The target is a PqqD family protein from Streptosporangium.

Target sequence: MDHESAEAVPVPRLDVRVRNVGGTLTVAWGESVFELSETAGFLWKRVDGRRSLRELAGLLAGEYAVDPETALRDTLETMTALADGGLVRLR

Starting nanobody, numbered sequentially along its chain: QVQLVESGGGLVQAEGSLRLSCLVSGDLFDKGPLGWYRQAPGKQREFVARISPYSPPEYADSVRGRFTISKDNSKKTLYLQMGSLQPEDTAVYYCRLAYAFVYWGQGTQVTVSS

Modelled complex:
């Protein structure tokens, strides 16, 4: 894991439609529709333009009882996937 | 890209058994929950079983004791062993993977004749 990547701060896209279906989030904007995994939904709700990926990973580790290195890797990979989909922007 | 490919469906008589497989291509197999869902004609898709990195396997009440979910990490394959099959188990069975996004297979038909 790149320490500089862990300090990136995701900024949320604000003009999305959100639907909770059976405990998973579906997020839509324009013609794009995304069904988020449970942990991606957890992280996405906590993206506020202020928390770094490291801080978000700390929240994930606490909620899901996973070790810090696994939580950081999963958070980085998840946020990268969300950024590729246009749901967040990494700053 | 992640692709999920189900196999092992078919026609079976009541009280019979089948084993479904779901081959996961790509690098996400061990990353998040894997599960089976099913959809009978005219009904909504429903949960069957799930294996998760964070909890013991879970089952819908309707299949508990009859179905067993398992996986083989070396083959990147998820399984559903179905026993004591009944006509009500007739459905298309779908494999699901959830890591960042949710991915679905195309499904495999299971038909249980009385």
């Amino acid at each position: 894991m790149d320490h500089e990547s862990a300090e990136a701060v995701p900024v949320p896209r604000l003009d999305v439609r959100v639907r909770n279906v059976g405990g998973t989030l579906t997020v839509a904007w324009g013609e794009s529709v995304f069904e988020l995994s449970e942990t991606a939904g957890f992280l996405w709700k906590r993206v506020d333009g202020r928390r770094s990926l490291r801080e978000l990973a700390g929240l994930l580790a606490g909620e899901y009882a996973v070790d810090p290195e696994t939580a950081l890797r999963d958070t980085l990979e998840t946020m990268t996937a969300l950024a590729d989909g246009g749901l967040v922007r990494l700053r | 890209q992640v692709q999920l490919v189900e196999s092992g469906g078919g026609l079976v008589q009541a009280e019979g058994s089948l084993r479904l497989s779901c081959l996961v291509s790509g690098d996400l197999f061990d990353k998040g929950p894997l599960g089976w869902y099913r959809q009978a004609p005219g009904k909504q898709r429903e949960f069957v079983a799930r294996i998760s990195p964070y909890s013991p396997p879970e089952y819908a009440d309707s299949v508990r004791g009859r179905f067993t979910i398992s996986k083989d990490n070396s083959k990147k394959t998820l399984y559903l062993q179905m026993g004591s099959l009944q006509p009500e188990d007739t459905a298309v069975y779908y494999c699901r993977l959830a890591y960042a996004f949710v991915y679905w297979g195309q499904g495999t038909q299971v038909t249980v004749s009385s």

Every structure here, and every gain, loss or tie in binding, is a computational estimate rather than a measurement.

## Mutant 1

In the starting nanobody, our first template, CDR2 residue Tyr54 touches target Val66. In CDR3, Tyr99 hydrogen-bonds to target Asp74 and Glu77, while Ala100 bonds through its backbone to target Ser37 and touches Thr78. Are Y54H, Y99L and A100S likely to make the binder stickier?

No, likely far less sticky. No reliable complex emerges. Leucine cannot make tyrosine's side-chain hydrogen bonds, which may matter, though three simultaneous mutations leave the cause open.

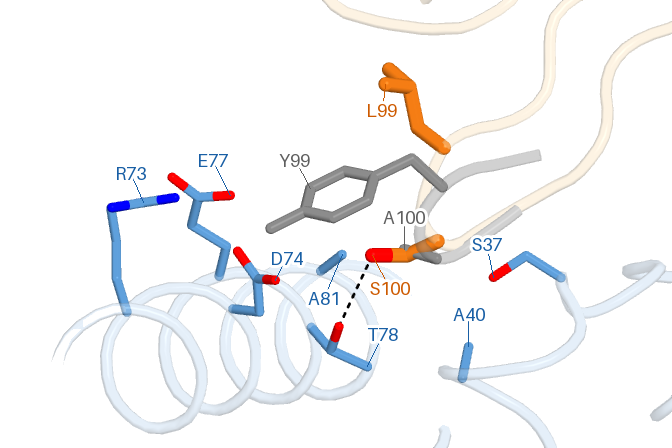
A100S and Y99L near target Ser37, Asp74 and Glu77, with old side chains gray, new ones orange and target residues blue. Dashes in these pictures mark polar contacts in a single prediction; the description keeps to bonds found in a majority of the models.

## Mutant 2

The binder's Lys31, in CDR1, forms a salt bridge with target Glu77, close to the like-charged Arg73. Its Phe101 nestles among target Phe34, Leu36, Ala81, Leu82 and Leu87, and its Val102 pairs backbones with target Glu35. Do K31W, Y54M, F101L and V102N give the target a stronger partner?

No, a much weaker one is predicted, with no dependable placement. Shrinking Phe101 may leave that hydrophobic patch poorly covered, and the salt bridge is sacrificed too.

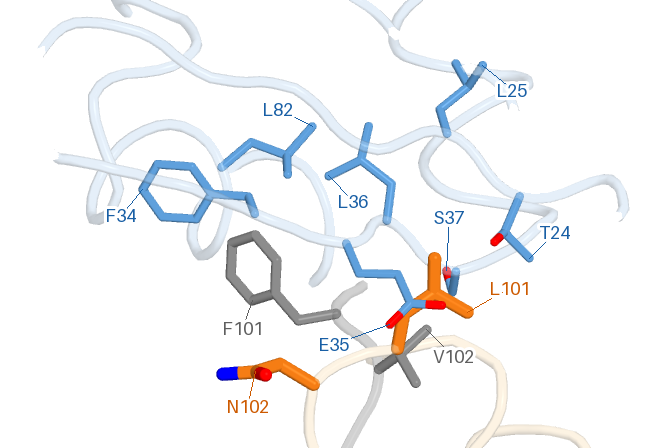
F101L and V102N, overlaid on the template's pose, near target Phe34, Glu35 and Leu36.

## Mutant 3

The binder's Pro33, in CDR1, has no lasting contact, while Ala100 and Val102 hold the backbone of target Ser37 and Glu35. Does a mutant with P33T, A100V and V102I outperform the template?

No, they are predicted to bind about alike. The backbone bonds survive, Val100 adds contacts with target Ala40 and Ala81, and Ile102 reaches target Leu36 and Ser37. However, the binder's Tyr54 and Ala98 lose their contacts, perhaps offsetting the gains. The template stays.

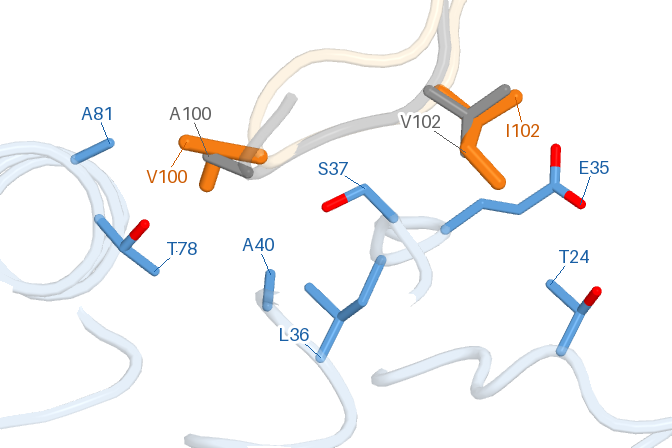
A100V and V102I near target Glu35, Leu36, Ser37 and Ala81.

## Mutant 4

The binder's Ala98, in CDR3, rests against target Ser37. What is your verdict on A98K together with A100V and V102I: help, hindrance or neither?

A help, by prediction. Lys98 forms a salt bridge with target Glu38, Val100 and Ile102 again broaden their contacts, and Tyr99 gains a backbone hydrogen bond with target Ser37. The Lys31 bridge and Tyr54 contact disappear. Comparison with the previous mutant suggests the new charge pair contributes, although position 33 also differs. This becomes the template.

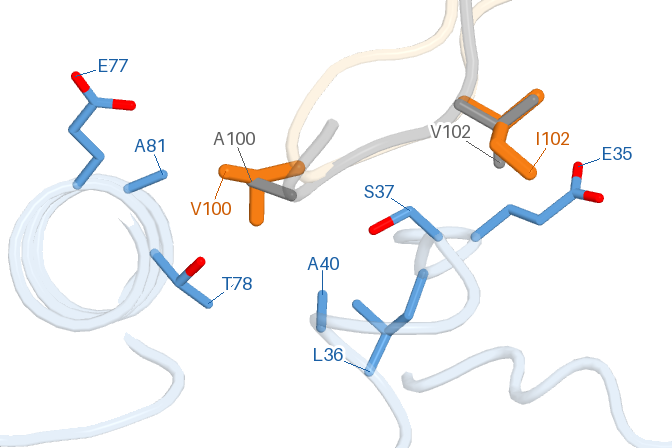
A100V and V102I near target Glu35, Ser37, Thr78 and Ala81.

## Mutant 5

Now the binder's Lys98 pairs with target Glu38, Tyr99 bonds to Glu77, Val100 bonds to Ser37, and Phe101 covers the hydrophobic patch. Where do K98R, Y99F, V100P and F101T leave us relative to the template?

Far behind in predicted binding, without a trustworthy pose. Proline has no backbone NH to offer target Ser37, and threonine is small and polar for the patch. Either could be costly.

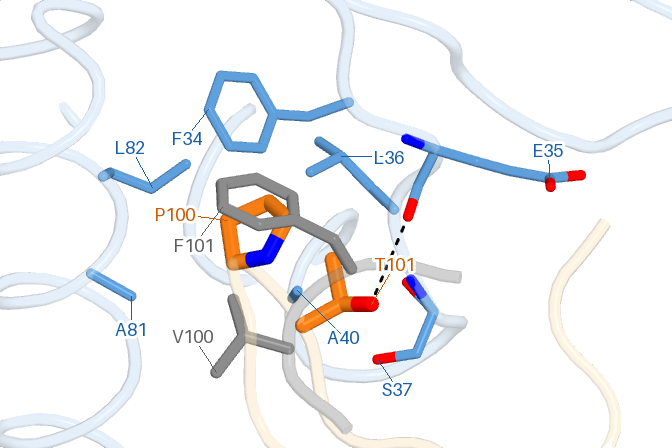
F101T and V100P near target Phe34, Leu36 and Ser37.

## Mutant 6

The binder's Ile102 lies along target Glu35, Leu36 and Ser37. Is I102M likely to make it stickier when K98Q, Y99F and F101L also alter the contacts with target Glu38, Glu77 and the patch?

No, likely far less sticky, and its position is uncertain. Losing a charge, a hydroxyl and an aromatic ring together may remove too much support.

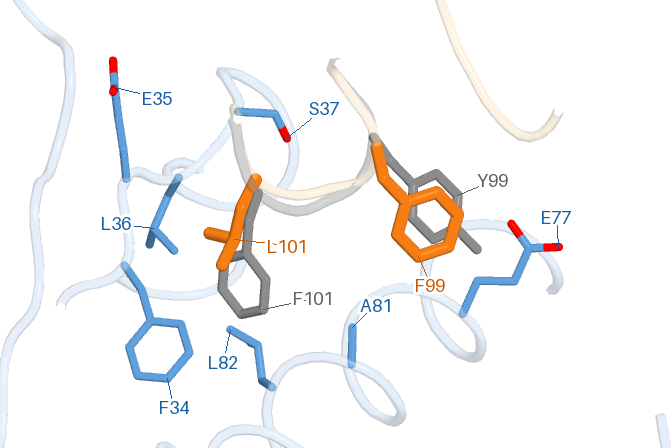
F101L and Y99F, overlaid on the template's pose, near target Phe34, Leu36 and Glu77.

## Mutant 7

Suppose the binder keeps Lys98 and Ile102 but changes the stretch between them, which touches target Glu77, Ser37 and the patch. Do Y99F, V100P and F101A make a stronger partner?

No, a much weaker one is expected. No convincing complex forms, suggesting that the flanking residues cannot make up for a missing ring and disrupted hydrogen bonds.

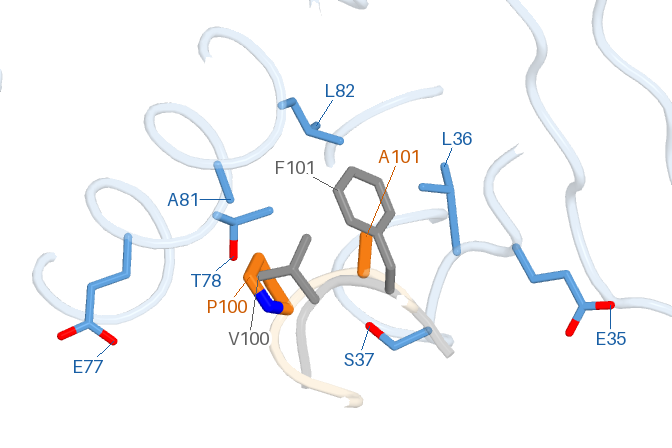
V100P and F101A near target Leu36, Ser37 and Leu82.

## Mutant 8

The binder's Tyr99 bonds to target Glu77, Val100 touches Thr78 and Ala81, and Ile102 follows the strand at Glu35. With Phe101 retained, does the Y99F, V100L and I102L mutant outperform the template?

No, it is predicted to underperform badly, with no settled pose. Phe101 alone is apparently insufficient. The missing hydroxyl or the leucines' different branching could be responsible.

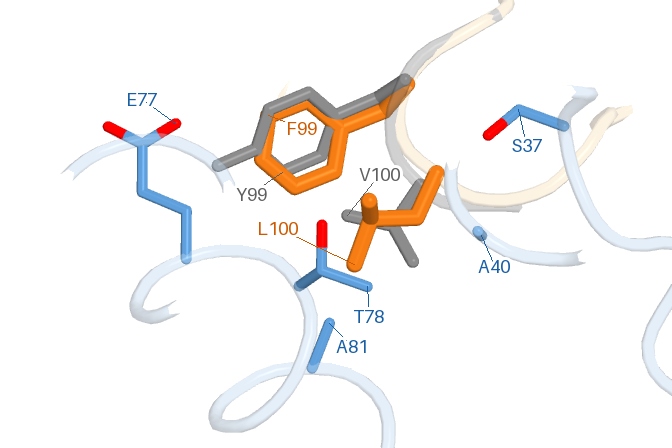
V100L and Y99F, overlaid on the template's pose, near target Ser37, Glu77 and Thr78.

## Mutant 9

Binder residues 99 to 102 span the site from target Glu77 to Glu35. Are Y99N, V100L, F101K and I102Y a help, a hindrance or neither?

A severe hindrance, as modelled, leaving no credible arrangement. Lysine would bring a charge into the hydrophobic patch, one plausible penalty among four changes.

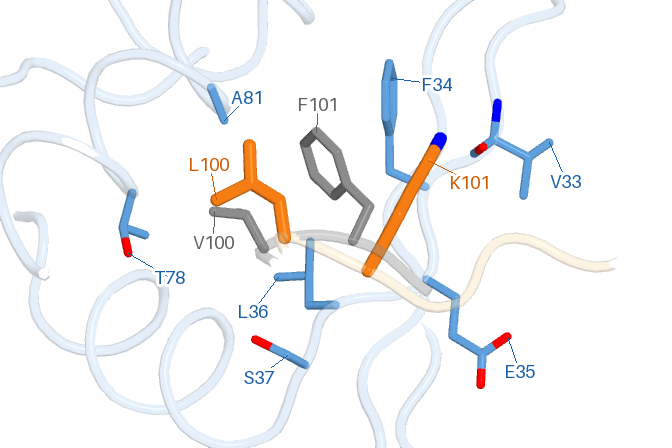
V100L and F101K, overlaid on the template's pose, near target Phe34, Leu36 and Ala81.

## Mutant 10

Take the same four binder residues, with Tyr99 at target Glu77 and Phe101 on the patch. Where does a mutant with Y99I, V100L, F101V and I102N stand?

Far behind the template, the prediction says, and it cannot be placed reliably. Valine is hydrophobic but may be too short for the patch, and isoleucine offers target Glu77 no polar side chain.

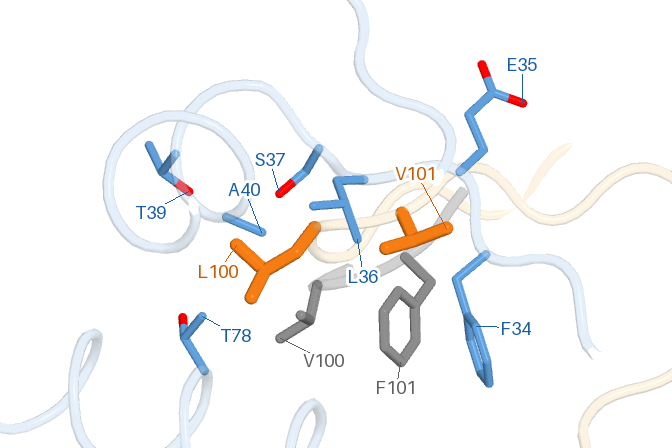
V100L and F101V, overlaid on the template's pose, near target Phe34, Leu36 and Thr78.

## Mutant 11

The binder's Gly32 and Ser55 make no steady contacts, while Lys98 and Tyr99 engage target Glu38 and Glu77. Are G32A, S55G, K98E and Y99K likely to make it stickier?

No, likely less sticky, though it still docks. Lys99 gains a salt bridge with target Glu77, but Glu98 loses the one with Glu38. An acid near an acid may cancel the benefit.

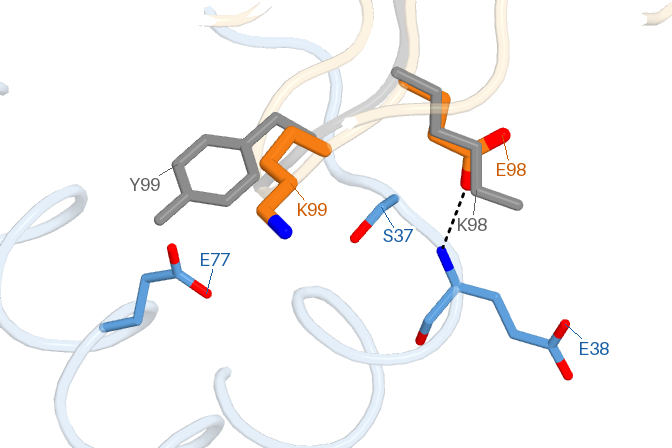
Y99K and K98E near target Ser37, Glu38 and Glu77.

## Mutant 12

The binder's Lys98 meets target Glu38, and residues 100 to 102 cover Ser37, the patch and Glu35. Do K98R, V100A, F101N and I102Q give the target a stronger partner?

No, a far weaker one is computed, with no clear binding mode. Arginine keeps the charge and alanine served at 100 originally, so suspicion falls on the two polar replacements.

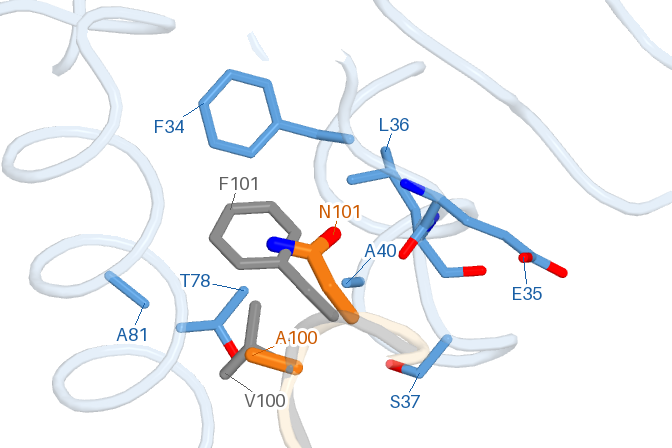
V100A and F101N, overlaid on the template's pose, near target Phe34, Leu36 and Ser37.

## Mutant 13

Keep the binder's Val100, but change the neighbours that touch target Glu38, Glu77, the patch and Glu35. Does the K98L, Y99N, F101L and I102T mutant outperform the template?

No, its predicted binding is far poorer and its placement doubtful. Leucine again may cover less of the patch than phenylalanine, but it is never tested alone.

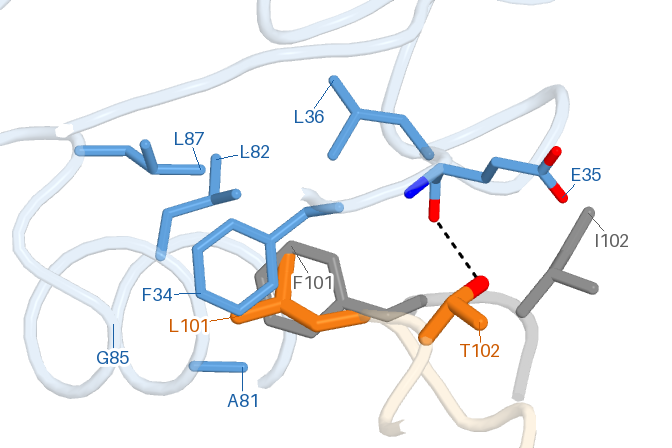
F101L and I102T near target Phe34, Glu35 and Leu82.

## Mutant 14

The binder's Tyr99, Phe101 and Ile102 contact target Glu77, the patch and Glu35, respectively. What is your verdict on Y99H, F101I and I102V?

A large predicted hindrance, with no well-defined complex. Valine occupied 102 in the starting design, making the other two mutations likelier causes.

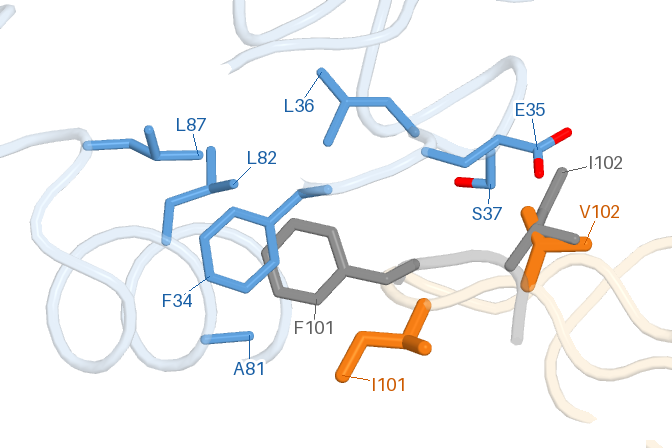
F101I and I102V near target Phe34, Glu35 and Leu36.

## Mutant 15

The binder's Pro33 and Ser55 have no steady target contact. Its Tyr99 bonds to target Ser37 and Glu77, and Val100 bonds to Ser37 while touching Thr78 and Ala81. Where do P33T, S55G, Y99R and V100Q put us?

Ahead of the template in predicted binding. Arg99 forms salt bridges with target Asp74 and Glu77, despite nearby Arg73. Gln100 keeps the backbone bonds and adds hydrogen bonds to target Thr39 and Thr78. Phe101 trades target Leu87 for Thr78, and Lys98 now only grazes Ser37.

Thr33 and Gly55 make no lasting contacts, so the richer polar network is the likely explanation, though no mutation is isolated. All four enter the new template.

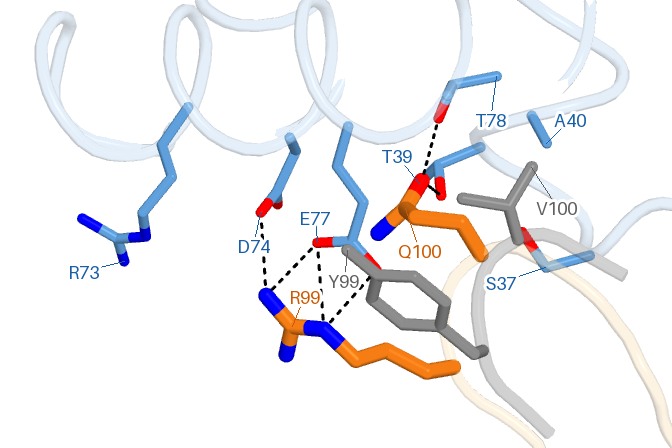
V100Q and Y99R near target Thr39, Asp74, Glu77 and Thr78.

## Mutant 16

The binder's Pro57, in CDR2, has no steady contact, and Lys98 has little. Its Arg99 and Gln100 engage target Asp74, Glu77, Thr39 and Thr78. Are P57I, K98A, R99Y and Q100A likely to make it stickier?

No, likely far less sticky, with no secure pose. The side chains of the polar network are gone. Yet the starting design docks with these same residues at 98 to 100, so those losses do not explain everything.

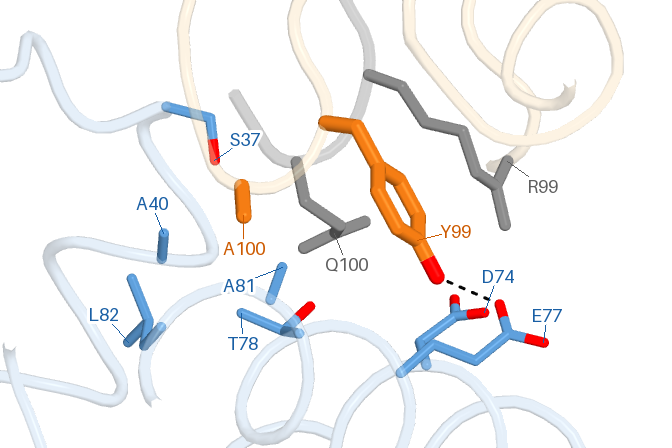
Q100A and R99Y near target Asp74, Glu77 and Thr78.

## Mutant 17

The binder's Leu28, in CDR1, brushes target Glu77, Phe101 covers the patch, and Ile102 pairs with Glu35. Do L28R, F101I and I102V make a stronger partner?

No, a much weaker one is predicted. Arg28 still only brushes target Glu77 and Val102 keeps its backbone bond, but Ile101 touches just Phe34, losing Leu36, Thr78, Ala81 and Leu82. Arg99 also loses target Asp74. This is our best hint that the phenylalanine ring anchors the loop.

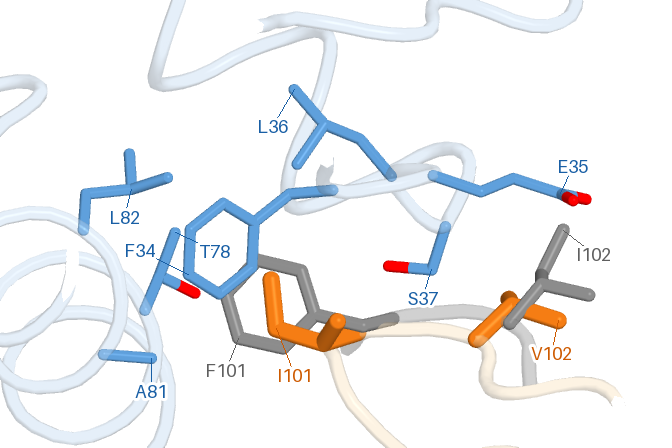
F101I and I102V near target Phe34, Leu36, Ala81 and Leu82.

## Mutant 18

The binder's Lys98 skims target Ser37, Gln100 bonds to Thr39 and Thr78, and Phe101 and Ile102 meet the patch and Glu35. Does the K98Y, Q100V, F101N and I102N mutant outperform the template?

No, it is expected to underperform greatly, and no firm pose emerges. Valine cannot make glutamine's side-chain bonds, and asparagine probably suits the patch poorly.

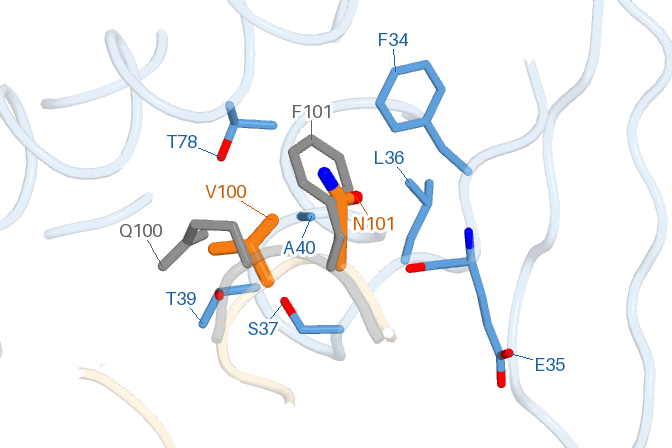
Q100V and F101N, overlaid on the template's pose, near target Phe34, Thr39 and Thr78.

## What the target asks of a binder

The best design is mutant 15, carrying P33T, S55G, A98K, Y99R, A100Q and V102I relative to the start. Its predicted binding is far better than the starting nanobody's, with moderate confidence in the interface.

Final sequence: QVQLVESGGGLVQAEGSLRLSCLVSGDLFDKGTLGWYRQAPGKQREFVARISPYGPPEYADSVRGRFTISKDNSKKTLYLQMGSLQPEDTAVYYCRLKRQFIYWGQGTQVTVSS

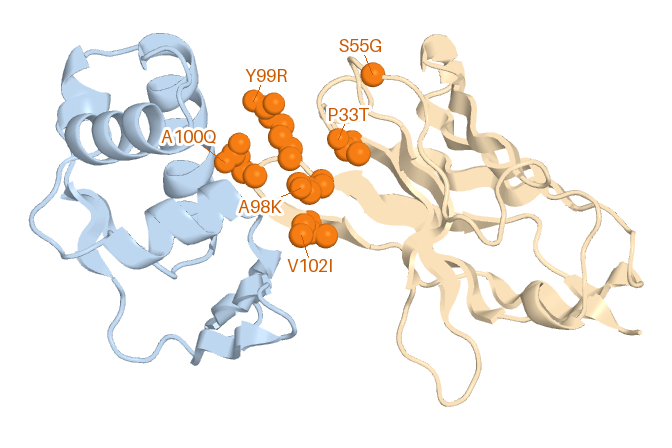
The final complex, with the target pale blue, the binder pale orange and side chains that differ from the start as orange spheres.

The predictions favor a CDR3 that pairs its backbone with target Glu35 and Ser37 while reaching across to the helix bearing Asp74, Glu77 and Thr78. They favor arginine at binder position 99 for the two acids, glutamine at 100 for target Thr39 and Thr78, and phenylalanine at 101 for the patch around target Phe34, Leu36, Ala81 and Leu82. Isoleucine or valine suits 102, beside target Glu35, which also accepts a hydrogen bond from the binder's framework Trp104.

They argue against an acid at 98, a nonpolar residue at 99, proline at 100 and, most consistently, replacing Phe101, although each of these warnings rests on mutants with several changes.